A lone tyrosine, set beside a glutamine on one helix, marked the binding site on UPF0340 protein LL0489 from Lactococcus lactis subsp. lactis. A 72-residue minibinder met this surface mainly through its second and fourth helices. All structures and binding effects described here were computed, and none was measured.

Target sequence: MDLEKLKKDTQVIIDDVIKQTEIKAGQVFVLGLSSSEVNGGLIGHASSSEIGQVIVSVIHKTLSDKGIYLAVQACEHLNRALLIEEELAEKKDWEIVSVIPQLHAGGSGQVAAYQLFKSPVEVEHIVANAGLDIGDTSIGMHVKHVQIPVRPILRELGGAHVTALKSRPKLIGGERARYK

Starting binder sequence: SEEEEFIRELVDRAREEAPDLDEETAERLVIRLLNFQLEVFDYKSLEELIEKFRNNPRYLELFIADVEDMSQ

A model of the two together, with the target as the first chain:
Amino acid sequence: MDLEKLKKDTQVIIDDVIKQTEIKAGQVFVLGLSSSEVNGGLIGHASSSEIGQVIVSVIHKTLSDKGIYLAVQACEHLNRALLIEEELAEKKDWEIVSVIPQLHAGGSGQVAAYQLFKSPVEVEHIVANAGLDIGDTSIGMHVKHVQIPVRPILRELGGAHVTALKSRPKLIGGERARYK
Amino acid sequence: SEEEEFIRELVDRAREEAPDLDEETAERLVIRLLNFQLEVFDYKSLEELIEKFRNNPRYLELFIADVEDMSQ
Repeated sequence: MDLEKLKKDTQVIIDDVIKQTEIKAGQVFVLGLSSSEVNGGLIGHASSSEIGQVIVSVIHKTLSDKGIYLAVQACEHLNRALLIEEELAEKKDWEIVSVIPQLHAGGSGQVAAYQLFKSPVEVEHIVANAGLDIGDTSIGMHVKHVQIPVRPILRELGGAHVTALKSRPKLIGGERARYK
Repeated sequence: SEEEEFIRELVDRAREEAPDLDEETAERLVIRLLNFQLEVFDYKSLEELIEKFRNNPRYLELFIADVEDMSQ
């Protein structure tokens, strides 16, 4: 019941964020998710696992259908490492680390992504082109500088505050520089 | 059946990790989560999901942890 609304609202949010950020095929999208913040606004509590599975499955399928890579942020217990497909880590030459997610060390979002990905790996650092933060987890460190706030069409998902980021090129140059 | 044996294996494993969890409740949660994953992960059949578990024992560990989480 509430999980059907969660599924629907997640789809609305990700479709909107993809549109506003203008993220393209081949690019990297980072997700931060606090299932506890989401659960605080649901009628009847769903498990962290169910919440993570619904949200990540919707986001993963939507991004995958558009050829966009998903990265899922871990909690602080894993130094906010990113779960991604091994293919992406190899393409970007990002350092794969040996840790694997658990519900208590990684969070429900990473556990769900681990189960959905073909060859999931953890990496220490990424450079994402856009991102979605569900529950004030802080994702800005993962998005290519300069991070630009994007206001999602829905500001909440369950009980969680929802924000998004895109990236623009830096304004770098000498005193004669011109900018687009 | 292979499916029934698999469900029994998951129930037994869940009860090893959560000793206070009675068999009827464990079976209900295991079946609930399996059906949930079949739907939201868009698997064609339980056989496909079983194959994934057998090819990567880590998925089994994560599933059992999820059942334990649901029991609380």

Each design carried one replacement in the binder and was compared with the reference, the best design up to that point.

The first design introduced A65Q in helix 4, where alanine only grazed target Leu103. Predicted binding was essentially unchanged, and the starting design remained the reference. Glutamine brushed target Gln102 and Leu103. Binder Asp69 gained a hydrogen bond to target His104 but lost one to the Ser48 backbone, while binder Asp66 lost its bond to target Gln53. These changes may have roughly cancelled.

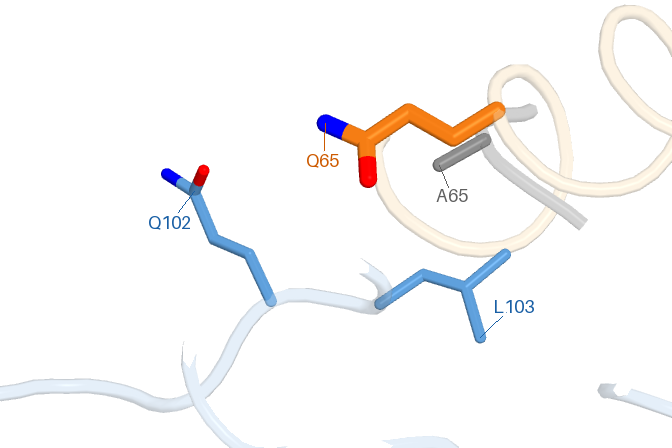
A65Q beside target Gln102 and Leu103, with the old side chain in gray, the new one in orange and target residues in blue. Only one of the repeated predictions is pictured each time, with dashes for its possible hydrogen bonds; the text follows the consensus of the predictions, so the two can differ.

F36L replaced a helix 2 phenylalanine that lay against target Leu3, Glu50, Gln53 and Val54. The result was a large predicted gain, and this design became the reference. Leucine retained only the Glu50 contact, but binder Glu39 formed a salt bridge with target Lys7, and binder Val40 and Met70 reached target Ser57 and Glu50, respectively. The smaller side chain probably let the surrounding binder surface settle more closely.

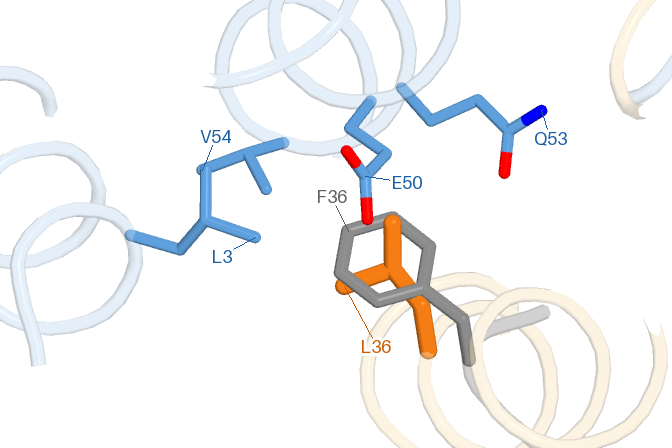
F36L with target Leu3, Glu50, Gln53 and Val54.

Further along helix 2, F41L altered a ring resting on target Gln53, Ser57, Gln115 and Leu116. The calculation strongly disfavored it. Leucine touched only Leu116, and packing was also lost between binder Gln37 and target Gln53 and between binder Met70 and target Glu50. Binder Arg32 gained a hydrogen bond to the target His45 backbone, apparently too little to compensate for a side chain that no longer spanned two target helices.

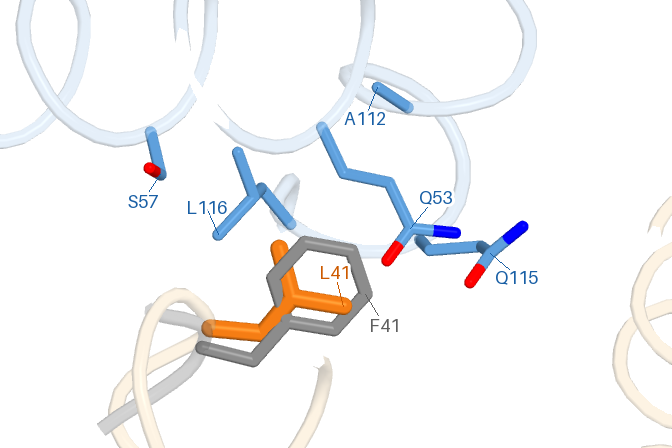
F41L among target Gln53, Ser57, Gln115 and Leu116.

In helix 4, L62K exchanged a leucine nestled against target Val111, Tyr114 and Gln115. Predicted binding was much weaker, and the binder could not be placed reliably on the target. A likely explanation was the cost of bringing a charged amine, which needs water or a polar partner, into a largely nonpolar contact.

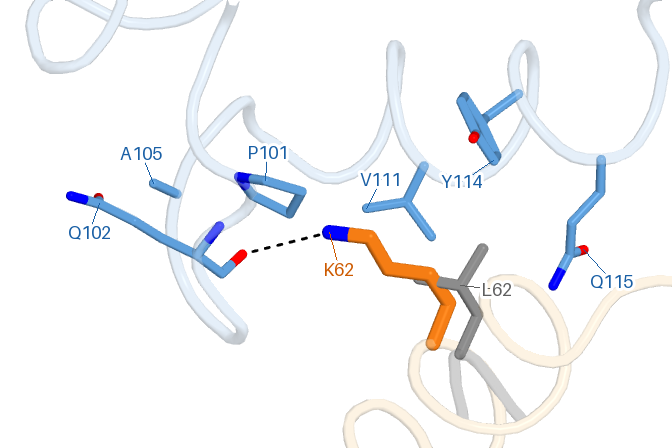
L62K near target Val111, Tyr114 and Gln115.

R58T shortened a helix 4 arginine that contacted target Ile100 and Tyr114 and donated a hydrogen bond to the Pro101 backbone. The score was about level, so the reference was kept. Threonine preserved both packing contacts without the hydrogen bond, and binder Tyr59 lost touch with target Tyr114. Neither the positive charge nor the lost interactions appeared to matter much.

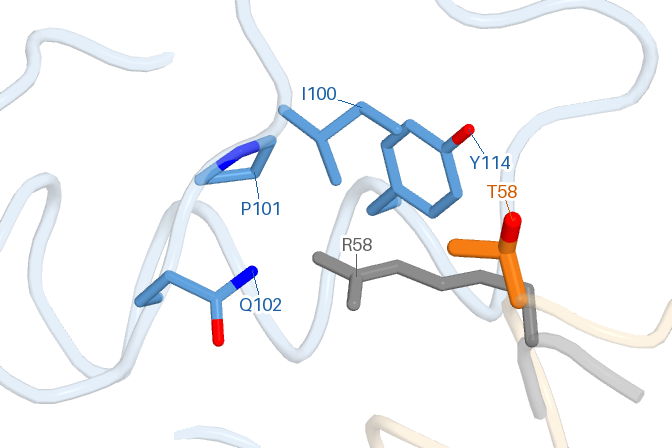
R58T with target Ile100, Pro101 and Tyr114.

The next design carried L36D, at the leucine that leaned on target Glu50. This replacement was expected to reduce affinity sharply, and no dependable bound arrangement emerged. Aspartate would have exchanged a nonpolar surface for a carboxylate next to that of Glu50, so charge repulsion was a plausible cause.

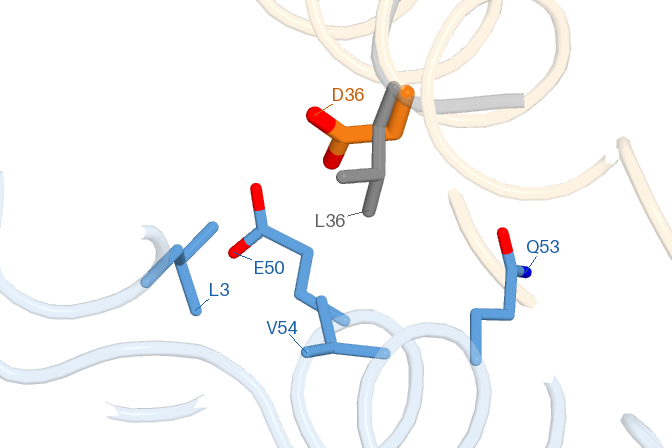
L36D laid onto the earlier design's pose, near target Leu3, Glu50, Gln53 and Val54.

In helix 3, K52P removed a lysine that was hydrogen-bonded to the backbone of target Gln115. The calculation showed no clear preference, and the replacement was not retained. Proline made no persistent target contact, and binder Tyr59 again left target Tyr114. The lysine's bond seemed dispensable, perhaps because water competes well for exposed polar groups.

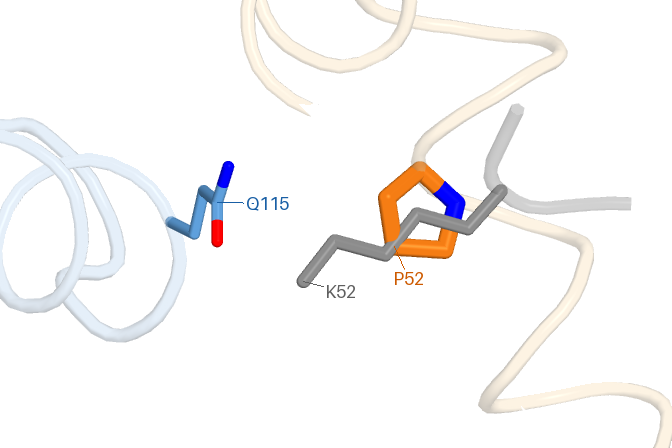
K52P beside target Gln115.

D66S changed a helix 4 aspartate that lay against target Ser49 and formed hydrogen bonds with it and with Gln53. The design was superior by the score and became the reference, now carrying F36L and D66S. Serine kept just the hydrogen bond to Ser49. Contacts alone did not explain the gain, but a neutral hydroxyl may have been easier to strip of water than a carboxylate, and better suited to the vicinity of target Glu50.

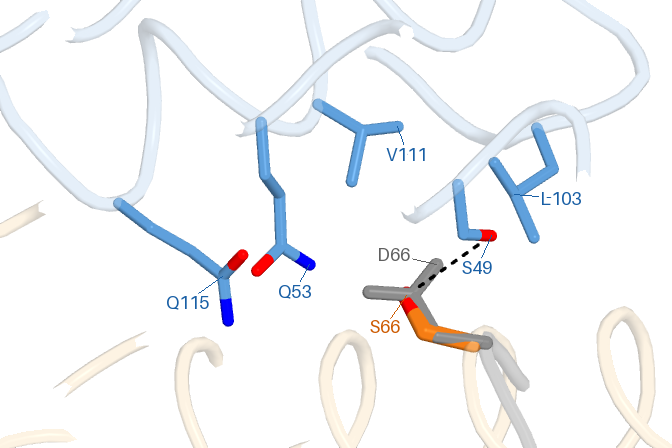
D66S with target Ser49, Gln53 and Gln115.

With L36Y, the leucine adjoining target Glu50 gave way to tyrosine. A large predicted loss followed. Tyrosine made a hydrogen bond to Glu50 and packed against Glu50, Gln53 and Val54. Binder Leu33 reached target Gln53, and binder Gln37 and Val40 reached target Leu116, but Gln37 lost both its bond and its packing with Gln53. Like the original phenylalanine, tyrosine touched more of the target than leucine yet fared worse, suggesting that a ring here disturbed the seating of helix 2.

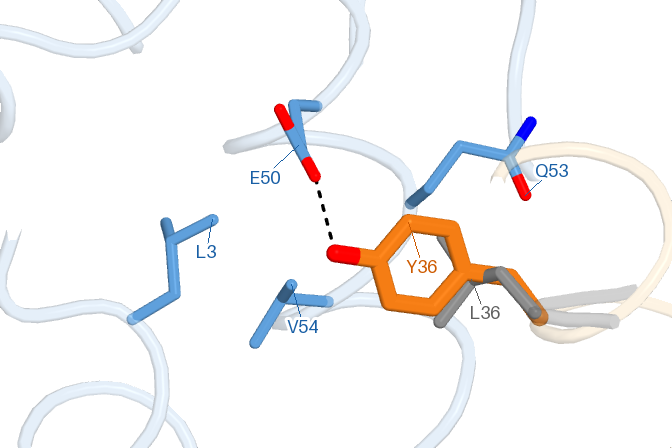
L36Y with target Leu3, Glu50, Gln53 and Val54, the old binder laid onto the new pose.

F41I placed isoleucine where phenylalanine bridged target Gln53, Ser57, Gln115 and Leu116. It was far inferior by the score. Only the Leu116 contact survived, and the binder also lost the bond from Gln37 to target Gln53 and the salt bridge from Glu39 to target Lys7. As with leucine, hydrophobicity without the reach of a flat ring seemed insufficient.

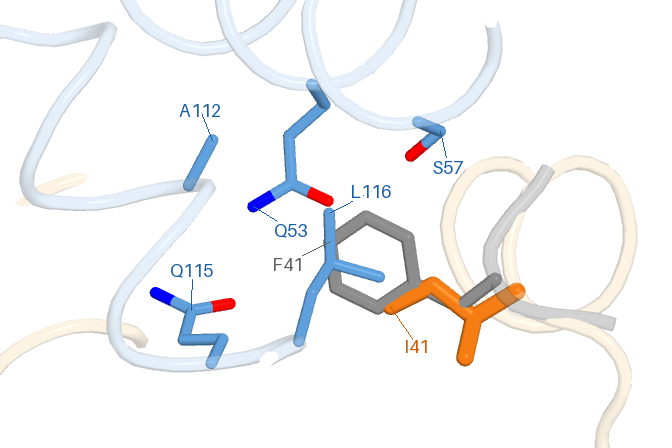
F41I among target Gln53, Ser57, Gln115 and Leu116.

F53M concerned the binder's own Phe53, a helix 3 residue with no lasting target contact. Predicted binding was stronger, and the replacement joined F36L and D66S in the reference. Methionine also stayed clear of the target, leaving the gain unexplained by contacts. Its flexible side chain might have adjusted packing within the binder.

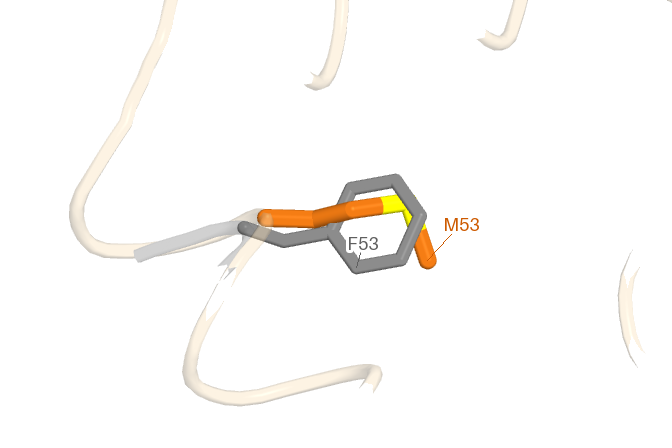
F53M, with no target residue close enough to be drawn.

Near the binder's C-terminus, D69W replaced a helix 4 aspartate that touched target Leu103 and made hydrogen bonds to Ser49 and to the backbones of Ser48 and Ser49. The calculation disfavored this design. Tryptophan lay against target Ser48, Ser49, Leu103 and Ser108 but kept none of those bonds. Backbone amides at the start of a helix, as here, are good partners for a carboxylate, and added packing probably could not replace that pairing.

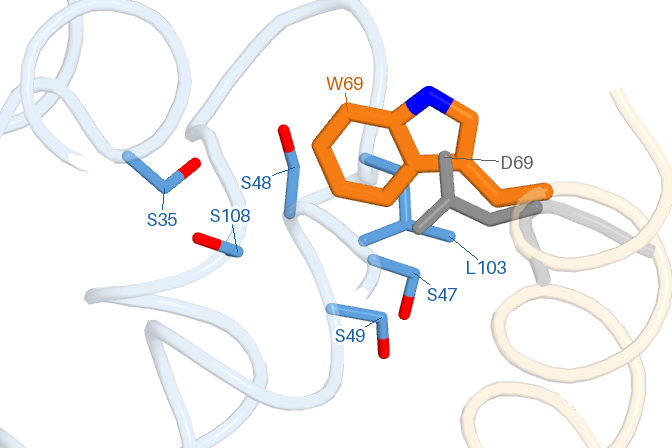
D69W with target Ser48, Ser49, Leu103 and Ser108.

F41Y added a hydroxyl to the ring lying across target Gln53, Ser57, Gln115 and Leu116. No appreciable change in affinity was predicted, and phenylalanine stayed in the reference. Tyrosine preserved all the packing and added a hydrogen bond to Gln115. The shared six-membered ring was presumably what mattered, with the new bond merely offsetting the hydroxyl's lost hydration.

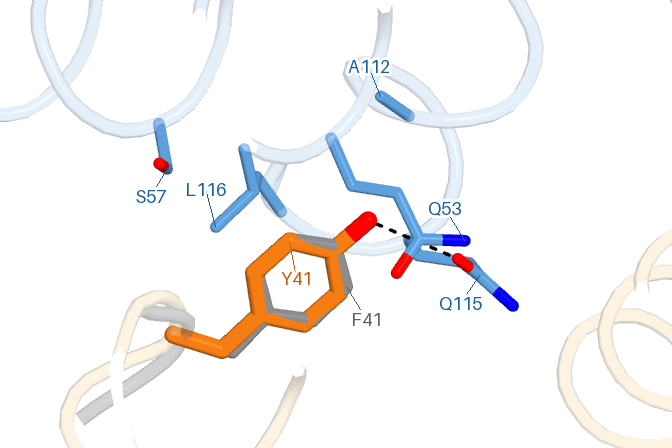
F41Y among target Gln53, Ser57, Gln115 and Leu116.

F41L was then tested in the reference containing Met53 and Ser66, where phenylalanine still contacted target Gln53, Ser57, Gln115 and Leu116. The predicted loss was again large. Leucine reached only Leu116, this time without contact changes elsewhere, which pointed to the missing ring contacts as the main cause.

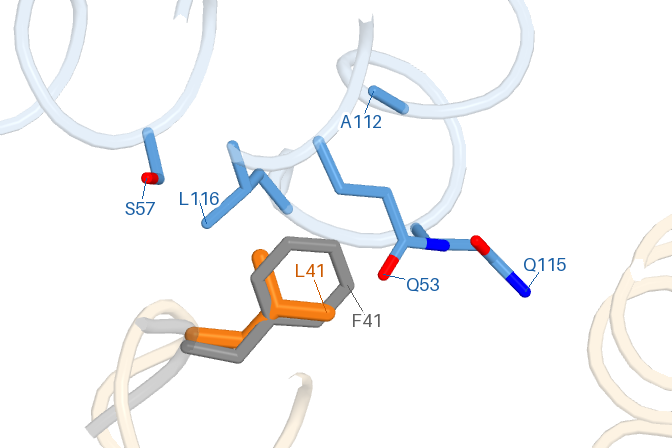
F41L in the later reference, with target Gln53, Ser57, Gln115 and Leu116.

D69Y substituted tyrosine for the aspartate bonded to target Ser48 and Ser49 and touching Leu103. It was expected to reduce affinity. Tyrosine packed against target Ser48, Leu103 and His104, while binder Leu36 gained, and binder Gln37 lost, packing with target Gln53. As with tryptophan, the missing hydrogen bonds to the serines were the likely liability.

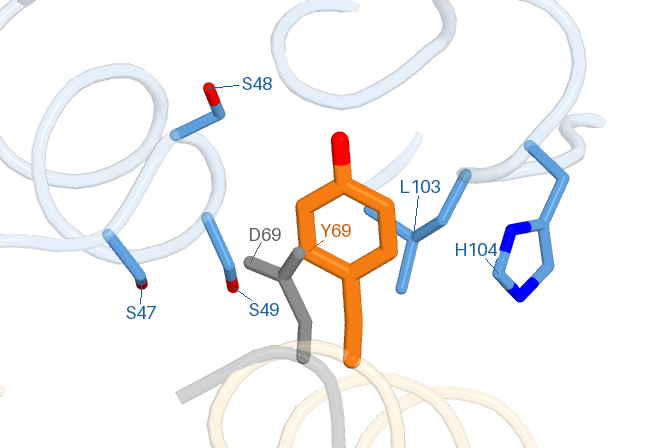
D69Y with target Ser48, Ser49, Leu103 and His104.

F41W enlarged the ring that covered target Gln53, Ser57, Gln115 and Leu116. Predicted binding was far weaker. Tryptophan touched the same residues, but binder Gln37 lost its hydrogen bond to target Gln115, and binder Glu39 lost its salt bridge with target Lys7. The indole was probably too large to fit without displacing neighboring interactions.

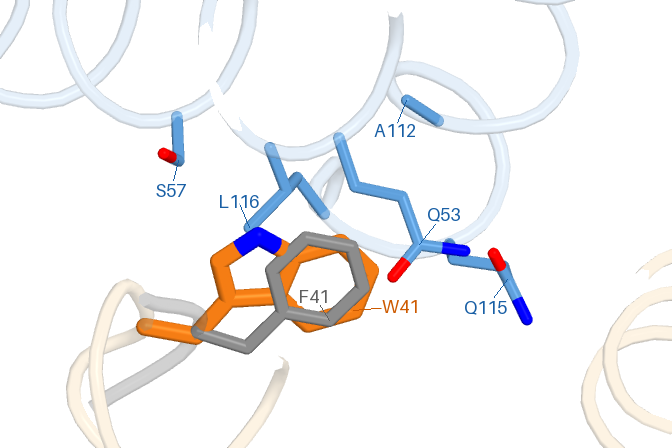
F41W among target Gln53, Ser57, Gln115 and Leu116.

The best design overall combined F36L, F53M and D66S. It was far superior to the starting binder by the score, and its interface was modelled with confidence.

Final binder sequence: SEEEEFIRELVDRAREEAPDLDEETAERLVIRLLNLQLEVFDYKSLEELIEKMRNNPRYLELFIASVEDMSQ

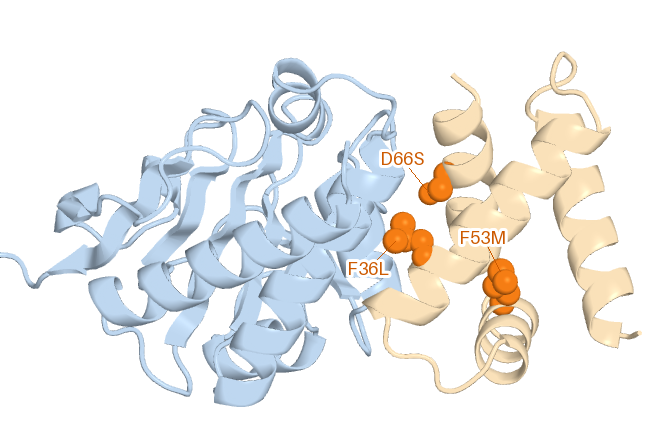
The final complex, with the target in pale blue, the binder in pale orange and side chains that differ from the start as orange spheres.

The predictions favored a binder whose side chains fitted this target closely in size and polarity. Binder position 41 called for phenylalanine or tyrosine across target Gln53, Ser57, Gln115 and Leu116, whereas leucine, isoleucine and tryptophan were strongly disfavored. Position 36, against target Glu50, did best with leucine rather than a ring or an acid. Position 62 favored nonpolar leucine over lysine against target Val111, Tyr114 and Gln115. At target Ser48 and Ser49, the calculation preferred neutral serine at binder position 66 but hydrogen-bonding aspartate over aromatic residues at 69. Methionine was favored at binder position 53, away from the interface, and positions 52, 58 and 65 tolerated the replacements tried. The final model also paired binder Arg32 with target Glu50, binder Glu39 with target Lys7, and binder Gln37 with target Gln53 and Gln115, although these positions were not varied. The predictions argued against adding bulk at the expense of the polar contacts already in place.